# Changing a nanobody against a DUF1801 protein

The target is a DUF1801 domain-containing protein from Bacteroidota.

Target: MASSKPQTIDDYMAAFPQSTQQAMQVVRDTIHSALPGLEETISYAIPAFKSKGKCLVYFAGYKTHVGMYPVPTAHPALSKAYEGYKTSGKGAVQFPLNKKMPVALIKKTVKLMYVEQLQKLKG

Starting nanobody, numbered sequentially like the target: EVKLVESGGGLVQPGGSLRLSCAASGSISNIFAMGWYRQTPGKQRDLVADIIFEGHADYGDSVKGRFTISRDNTKNTVYLQMNSLKPEDTAVYYCYGKDIDQRTYWGQGTQVTVSS

Backbone model:
Amino acid sequence: MASSKPQTIDDYMAAFPQSTQQAMQVVRDTIHSALPGLEETISYAIPAFKSKGKCLVYFAGYKTHVGMYPVPTAHPALSKAYEGYKTSGKGAVQFPLNKKMPVALIKKTVKLMYVEQLQKLKG
Amino acid sequence: EVKLVESGGGLVQPGGSLRLSCAASGSISNIFAMGWYRQTPGKQRDLVADIIFEGHADYGDSVKGRFTISRDNTKNTVYLQMNSLKPEDTAVYYCYGKDIDQRTYWGQGTQVTVSS
């Protein structure tokens, strides 16, 4: 069976310029550091991380940024921190390639997303 | 609440084309992904295609290369262009949506029949 969808996050990232690959690798490592035990996968033809069989967070490379989804940027714990980033009300965040990836903010973000996902699974 | 309304189904000959639409309304600010599943009698719903707000899409293996999903964010509508239709594409096609809190919403379904 032939597929144009990358099989792994490594396969996905290999199609990008080295500087983009490095930025994406920081995002990938940060997510693992924040939430040990997440499973890597490809969903929507982009990198994703699963927890308990459900995708928690996605990221993608672009010409000038790394996108991360679905970030609840309107959440009171996050809204001020994301004021300096391009965001959407539909959960997209853009991390510019011309700046360092905000490791601490990414950790805070995905931990919050995980806690909220656990609350939904219990309900 | 989120409401999904499908349209565009019908009867078509093998090799033909159809275009499905699904419009989202209601509390839609948090809709992260929209797409299509299909179901034949006695079987589970299978993924046809879905797309996230930023335009990244996934396809079921049997439709890849023949079907194209697209999204008009200004209308909160997704479209499924179905080309080179085959009898095995006959099914009820359900629009679905997923919000950023991972809640899933379903439309009522539209029948697509591919028959000579």
């Amino acid at each position: 069976m032939a597929s144009s969808k990358p099989q792994t996050i490594d396969d996905y990232m290999a199609a990008f310029p080295q500087s983009t690959q490095q930025a994406m690798q920081v995002v990938r490592d940060t997510i693992h550091s924040a939430l040990p035990g997440l499973e890597e996968t490809i969903s929507y033809a982009i990198p994703a991380f699963k927890s308990k069989g459900k995708c928690l967070v996605y990221f993608a490379g672009y010409k000038t940024h790394v996108g991360m989804y679905p970030v609840p940027t309107a959440h009171p714990a996050l809204s001020k921190a994301y004021e300096g980033y391009k965001t959407s009300g539909k959960g997209a965040v853009q991390f510019p390639l011309n700046k360092k990836m905000p490791v601490a903010l990414i950790k805070k973000t995905v931990k919050l997303m995980y806690v909220e996902q656990l609350q939904k699974l219990k309900g | 609440e989120v409401k999904l309304v499908e349209s565009g189904g019908g009867l078509v000959q093998p090799g033909g084309s159809l275009r499905l639409s699904c419009a989202a309304s209601g509390s839609i600010s948090n809709i992260f992904a929209m797409g299509w599943y299909r179901q034949t009698p006695g079987k589970q719903r299978d993924l046809v295609a879905d797309i996230i707000f930023e335009g990244h899409a996934d396809y079921g293996d049997s439709v890849k290369g023949r079907f194209t999903i697209s999204r008009d964010n200004t209308k909160n509508t997704v479209y499924l262009q179905m080309n080179s239709l085959k009898p095995e594409d006959t099914a009820v096609y359900y629009c679905y949506g997923k919000d950023i809190d991972q809640r899933t919403y379903w439309g009522q379904g539209t029948q697509v029949t591919v028959s000579s």

Every structure and binding outcome here is computed, not measured.

## F32Y + I51D

The starting nanobody is the template, the best design so far. Its F32 (CDR1) packs against target Y58, Y69 and P70, while its I51 (CDR2) grazes target Y44. After these changes, does the candidate bind more or less avidly?

Prediction: less avidly, it seems. No reliable pose emerges. The added hydroxyl may crowd the aromatic patch, or aspartate may disturb a normally inward-facing position.

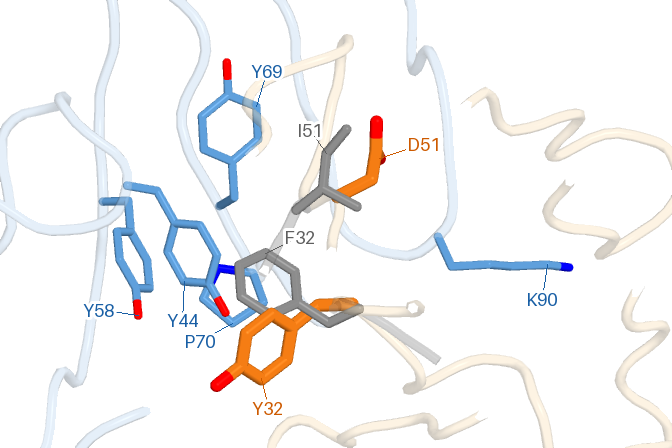
F32Y + I51D near target Y44, Y58, Y69 and P70, with old side chains gray, new ones orange and target residues blue. Dashes in these pictures mark polar contacts in a single prediction; the description keeps to bonds found in a majority of the models.

## S29D + D101G + Q102H

Binder S29 (CDR1) brushes target G89 and K90. In CDR3, D101 lies near the like-charged target E116 and touches K120, while Q102 hydrogen-bonds to the target C55 backbone. Are these changes likely to reinforce the interaction?

Prediction: no, it is likely left as is, and the template stays. Both hydrogen bonds, to target K120 and C55, persist, and binder D29 remains peripheral. Glycine removes repulsion but also packing, which may cancel out.

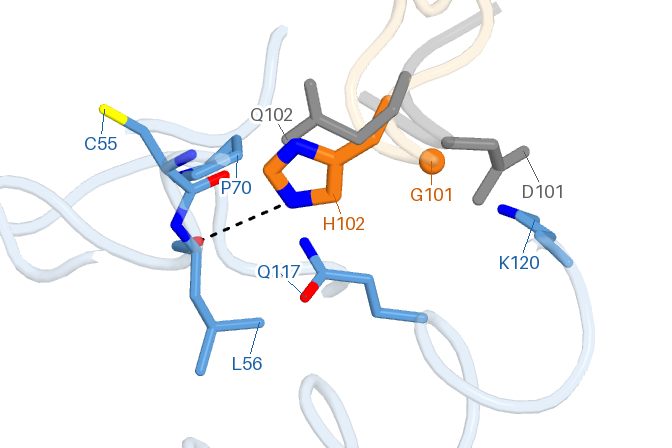
D101G + Q102H near target C55, Q117 and K120.

## I28R + D50M + H56Y

The backbone of binder I28 (CDR1) hydrogen-bonds to target K90. In CDR2, D50 bonds to target Y44, and H56 touches target I46 and bonds to Y62. How would you characterise the effect on binding?

Prediction: unfavourable; binding suffers, and the pose is uncertain. Methionine cannot replace the carboxylate's hydrogen bond, and arginine may repel target K90.

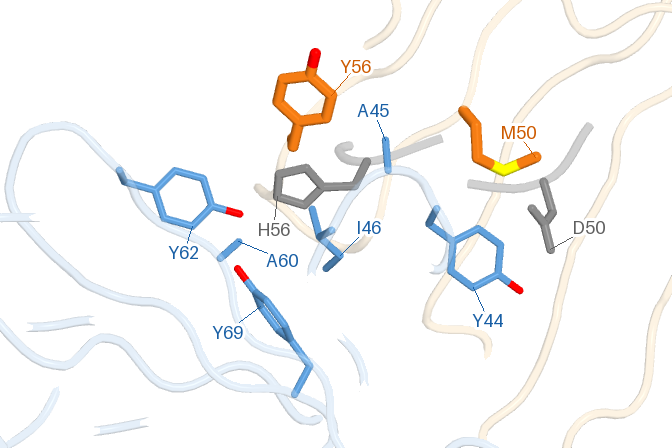
D50M + H56Y near target Y44, I46 and Y62.

## D50E + F53Y + D101Q + T104D

Binder D50 bonds to target Y44, F53 (CDR2) rests on target S88 and K90, and D101 sits near target E116. Binder T104 (CDR3) has no steady partner. Does this candidate bind more or less avidly?

Prediction: more avidly, it seems, and it becomes the template. Binder E50 keeps the Y44 bond, Y53 also reaches target A92, and D58 gains a bond to the target Y44 backbone. Binder Q101 sheds the repulsion, while D104 stays out of contact. Better packing and charge relief may both contribute.

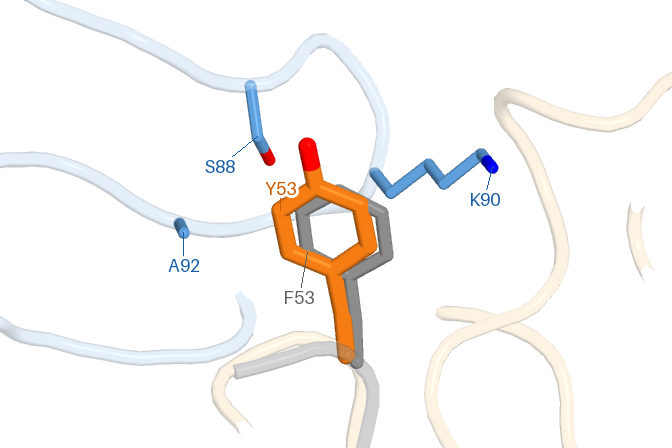
F53Y near target S88, K90 and A92.

## A33L + H56W + Q102I

Binder A33 (CDR1) skims target Y44, H56 contacts target Y44, I46 and Y62, and Q102 bonds to the target C55 backbone. Is the interaction likely to be reinforced?

Prediction: no, likely badly undermined. The candidate finds no dependable placement. Leucine and tryptophan may overfill the space around target Y44, and isoleucine has no polar side chain.

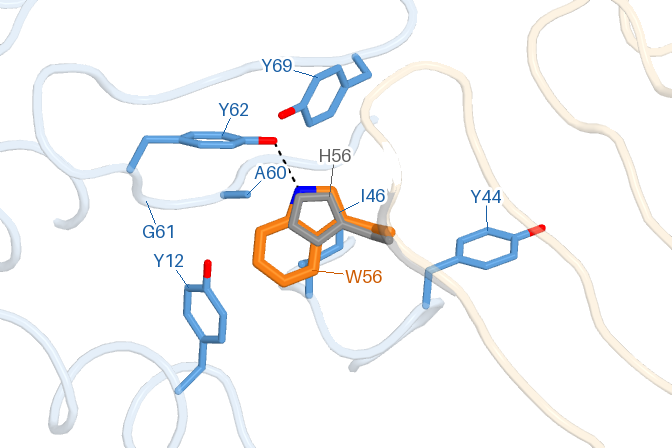
H56W near target Y44, I46, Y62 and Y69.

## S29W + E54I + K98F + I100M

Binder S29 borders target K90, and E54 (CDR2) lies against target Y69. In CDR3, K98 grazes target Y44 and Y58, and I100 packs on target P70. What effect do these changes have on binding?

Prediction: strongly unfavourable, with no convincing pose. Replacing polar residues with hydrophobic ones may suit the target's tyrosine hydroxyls poorly.

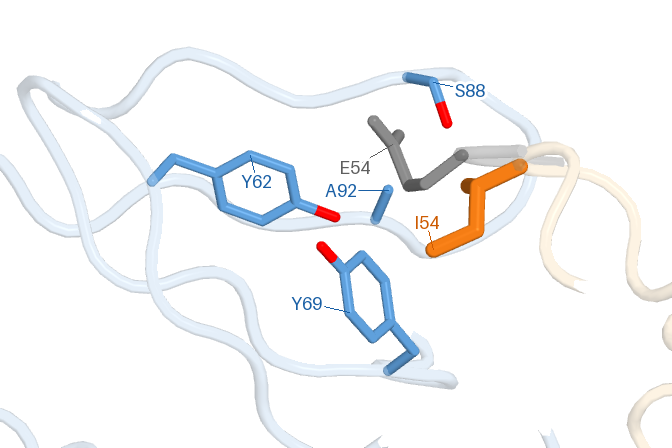
E54I near target Y62, Y69, S88 and A92.

## S29T + I31R + I52M + I100D

Binder S29 and I31 (CDR1) lightly touch target K90, I52 (CDR2) packs against target Y44, and I100 against P70. Is binding now more or less avid?

Prediction: far less avid, it seems. The docking is unresolved. Arginine near a lysine and aspartate against a nonpolar proline are both plausible liabilities.

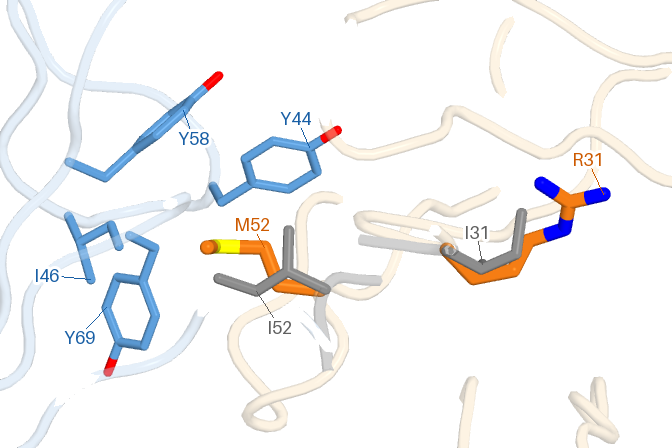
I31R + I52M near target Y44, I46, Y58 and Y69.

## I28V + A57T + D58Y + Q102D

Binder I28 now has no steady contact. In CDR2, A57 brushes target Y44 and A45, while D58 pairs with target K5 and bonds to the Y44 backbone. Binder Q102 bonds to target C55. Are these changes likely to strengthen the interaction?

Prediction: no, they likely weaken it severely, leaving no trustworthy pose. Extra bulk at binder positions 57 and 58 may crowd the target's Y44 loop.

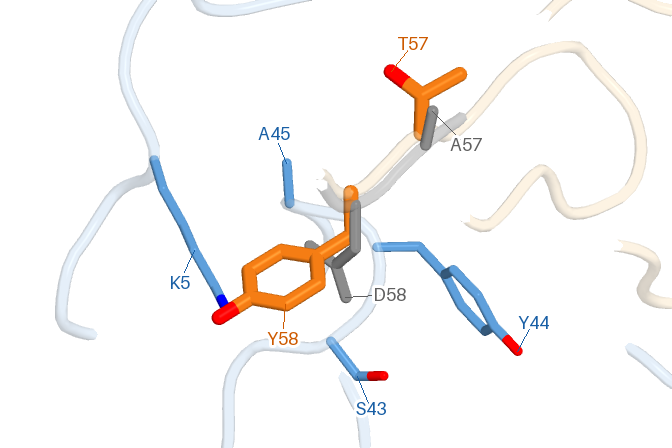
A57T + D58Y laid onto the template's pose, near target K5, Y44 and A45.

## H56I + A57L

Binder H56 packs on target Y44 and I46 and hydrogen-bonds to Y62, while A57 skims target Y44 and A45. How would you characterise this pair's effect?

Prediction: strongly unfavourable. Binder I56 packs on target I46, Y62 and Y69 but forms no hydrogen bond, and L57 makes no steady contact. Binder E54 leaves target Y69, and D58 loses its backbone bond. Nonpolar packing apparently cannot make up for these losses.

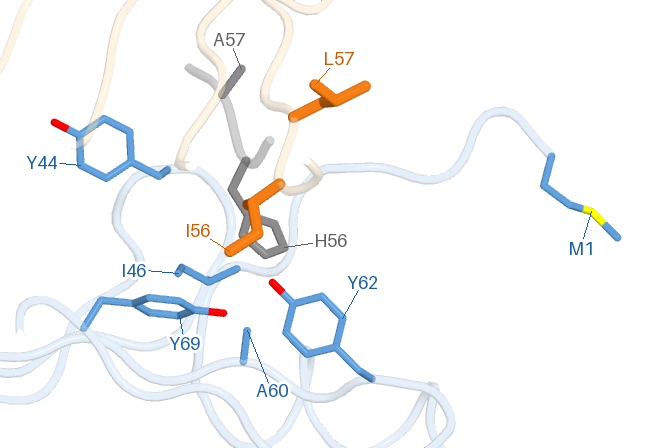
H56I + A57L near target Y44, I46, Y62 and Y69.

## Y53F + H56P + I100P + Q102D

Binder Y53 rests on target S88, K90 and A92. Binder H56 bonds to target Y62, I100 touches P70, and Q102 bonds to C55. Does the candidate bind more or less avidly?

Prediction: much less avidly, it seems. Binder F53 shifts to target Y69, G91 and A92, P100 keeps P70, D102 pairs with K54, and E54 bonds to Y62 and Q94. However, binder P56 retains only target I46, and D58 loses its backbone bond. Losing histidine's contacts, or straining the loops with prolines, may outweigh the gains.

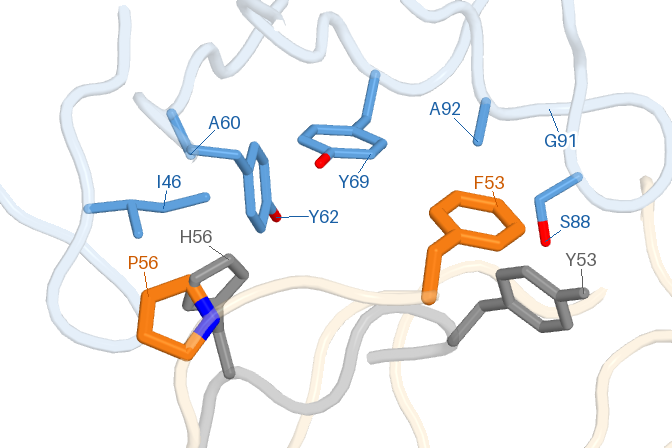
Y53F + H56P near target I46, Y62, Y69 and A92.

## I52Y + Y53A + D58L

Binder I52 and D58 both contact target Y44, D58 also pairs with target K5, and Y53 covers target S88, K90 and A92. Is the interaction likely to be reinforced?

Prediction: no, likely greatly undermined. No pose can be trusted. Tyrosine may be too large beside target Y44, while alanine gives up a broad aromatic surface.

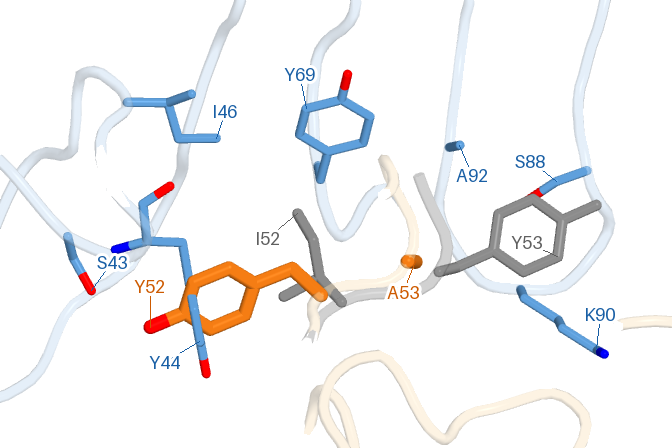
I52Y + Y53A laid onto the template's pose, near target Y44, S88, K90 and A92.

## S29D + D58V + Q102H

Binder S29 brushes target G89 and K90, D58 engages target K5 and Y44, and Q102 bonds to the target C55 backbone. What effect do these changes have on binding?

Prediction: strongly favourable, and this candidate becomes the template. Binder D29 forms a salt bridge with target K90, and V58 packs on Y44, giving up aspartate's polar contacts. Binder H102 packs on target K54 and bonds to Q117. Elsewhere, binder F32 trades target Y69 for Y44, Y53 reaches P70, E54 bonds to H65, and framework R71 no longer sits near the like-charged K90.

S29D and Q102H appeared earlier in a neutral candidate, so compact valine may help the interface reseat. The templates differ, though, and valine's share is not isolated.

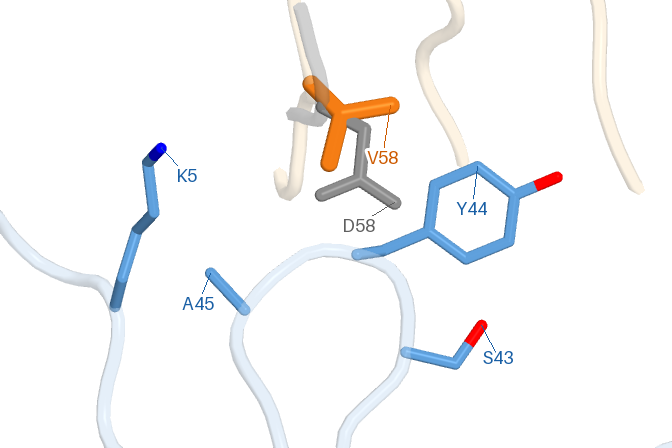
D58V near target K5, S43, Y44 and A45.

## K98R + Q101R

Binder K98 only grazes target Y44, and Q101 bonds to the target E116 backbone. After these changes, is binding more or less avid?

Prediction: more avid, it seems, and both changes enter the template. Binder R98 hydrogen-bonds to target Y44, while R101 forms a salt bridge with E116 and packs along K120. Binder E54 leaves target S88. Arginine's reach probably helps, and position 101 now complements the charge it originally repelled.

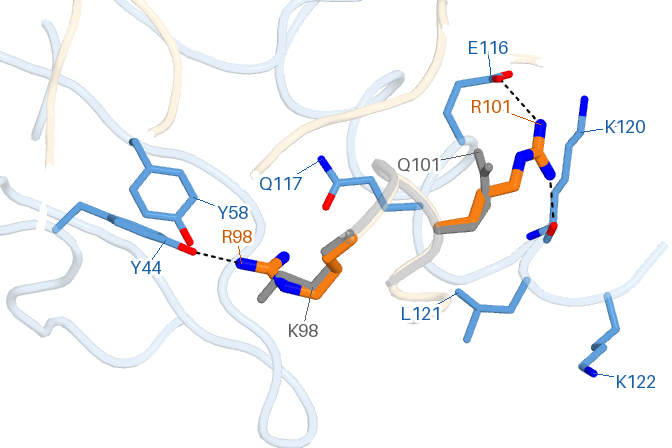
K98R + Q101R near target Y44, E116 and K120.

## F32H + I52Y + Y53F

Binder F32 packs against target Y44, Y58 and P70, and I52 against Y44. Binder Y53 now covers target Y69, P70, G91 and A92. Are these changes likely to reinforce the interaction?

Prediction: no, they likely undermine it severely. The placement becomes unreliable. Histidine is smaller and more polar than phenylalanine, and tyrosine at binder position 52 may again crowd its site.

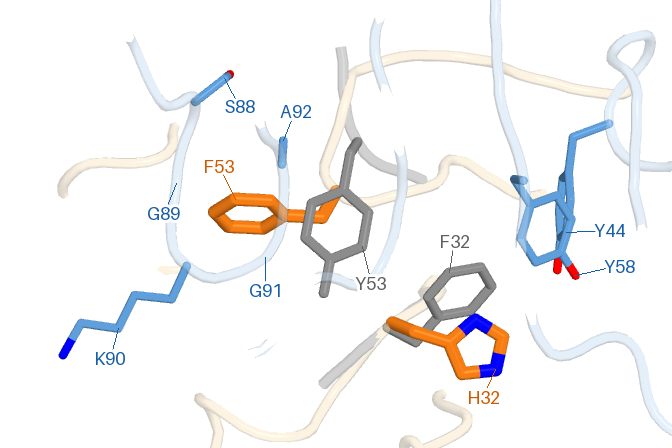
F32H + Y53F laid onto the template's pose, near target Y44, Y58 and A92.

## F32L + H102N

Binder F32 touches target Y44, Y58 and P70, while H102 packs on target K54 and bonds to Q117. How would you characterise the effect?

Prediction: strongly unfavourable. Binder L32 keeps target Y58 and P70 but loses Y44, and N102 keeps K54 but loses Q117. Binder I52 gains target Y58, while H56 stops packing on Y62. The smaller side chains probably fail to span their sites.

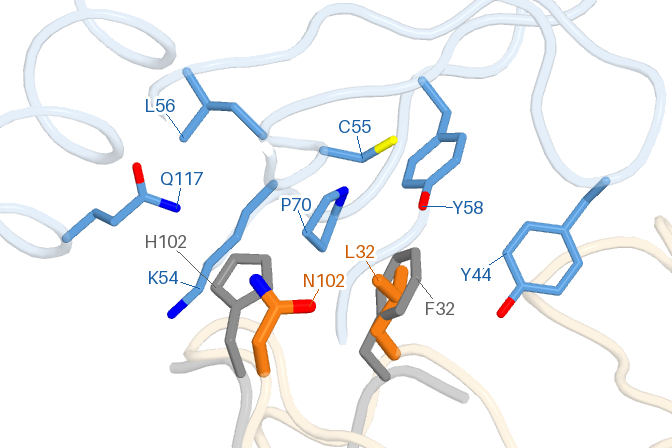
F32L + H102N near target Y44, K54, Y58, P70 and Q117.

## F32M + Y53R + R98N

Binder F32 and Y53 both pack on target P70 and nearby tyrosines, and R98 bonds to target Y44. Does this candidate bind more or less avidly?

Prediction: far less avidly, it seems, and no clear pose forms. Flexible chains probably replace the flat rings poorly, and asparagine may fall short of target Y44.

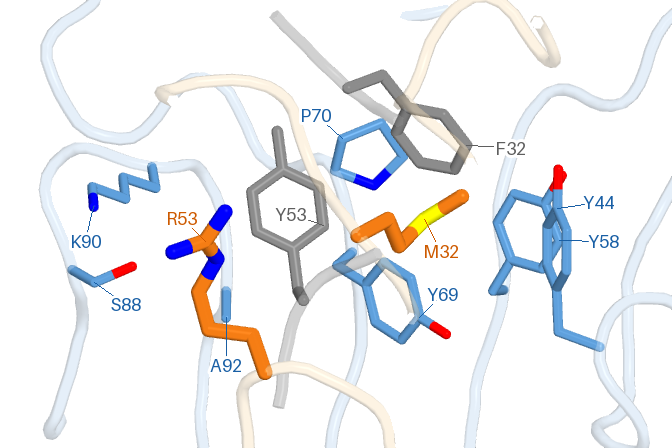
F32M + Y53R near target Y44, Y58, Y69 and P70.

## F32D + Y53A + R101H

Binder F32 and Y53 cover the target surface around P70, while R101 pairs with target E116. Is the interaction likely to be strengthened?

Prediction: no, likely much weakened. The docking is undetermined. Aromatic packing is removed, and mostly neutral histidine is probably a poor partner for glutamate.

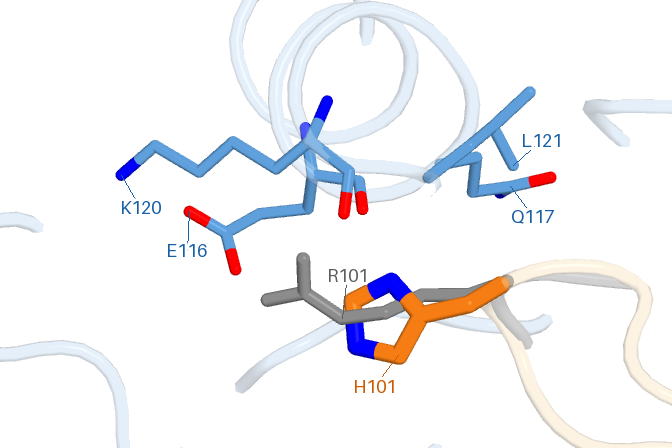
R101H laid onto the template's pose, near target E116, Q117 and K120.

## F32S + E54D + I100G

Binder F32 and I100 share target P70. Binder E54 packs on target Y62 and Y69 and hydrogen-bonds to H65, Y69 and Q94. What effect do these changes have?

Prediction: strongly unfavourable, without a credible pose. Every side chain shrinks, probably leaving gaps and stretching hydrogen bonds.

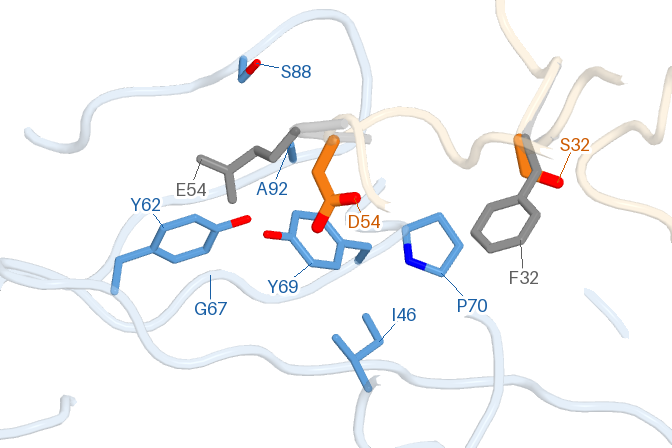
F32S + E54D laid onto the template's pose, near target Y62, Y69 and P70.

## F32E + E54D

Binder F32 sits against target Y44, Y58 and P70, and E54 bonds to target H65, Y69 and Q94. Is binding now more or less avid?

Prediction: much less avid, it seems. No dependable arrangement emerges. Glutamate puts charge into a hydrophobic patch, and the shorter aspartate may miss its partners.

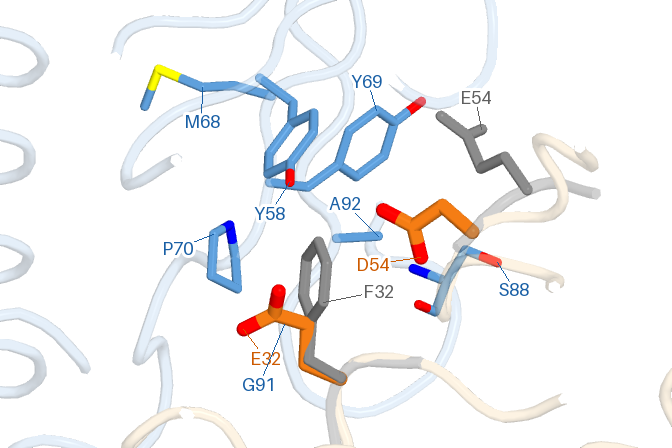
F32E + E54D laid onto the template's pose, near target Y58, Y69 and P70.

## The resulting design

The best design overall carries S29D + D50E + F53Y + D58V + K98R + D101R + Q102H + T104D. It is predicted to bind far better than the start, with a confidently modelled interface.

Final sequence: EVKLVESGGGLVQPGGSLRLSCAASGSIDNIFAMGWYRQTPGKQRDLVAEIIYEGHAVYGDSVKGRFTISRDNTKNTVYLQMNSLKPEDTAVYYCYGRDIRHRDYWGQGTQVTVSS

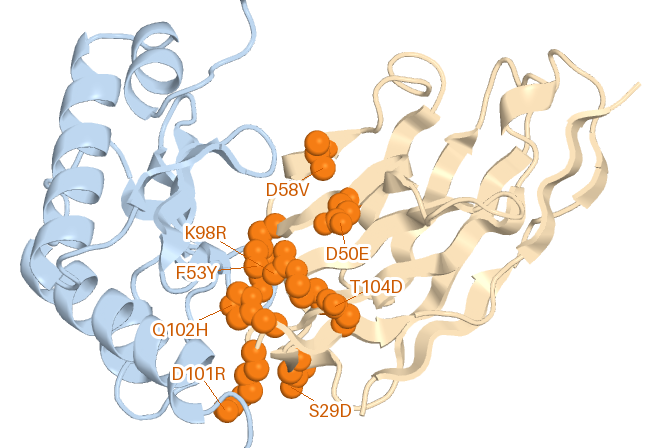
The whole final complex, target pale blue and binder pale orange, with side chains that differ from the start as orange spheres.

## What this target wants

The predictions favour a binder that surrounds target Y44, with packing from F32, I52 and compact V58, and hydrogen bonds from E50 and R98. Binder F32, Y53 and I100 supply aromatic and nonpolar surface against target P70 and its neighbours. Binder E54 and H56 need reach and hydrogen-bonding ability to engage the target patch of Y62, H65, Y69 and Q94.

At the edges, the models favour binder D29 beside target K90, R101 opposite E116, and H102 reaching Q117. They disfavour candidates that replace binder F32 or H56, shorten E54, or add bulk around target Y44. Because changes always come in groups, these preferences for individual positions remain inferences.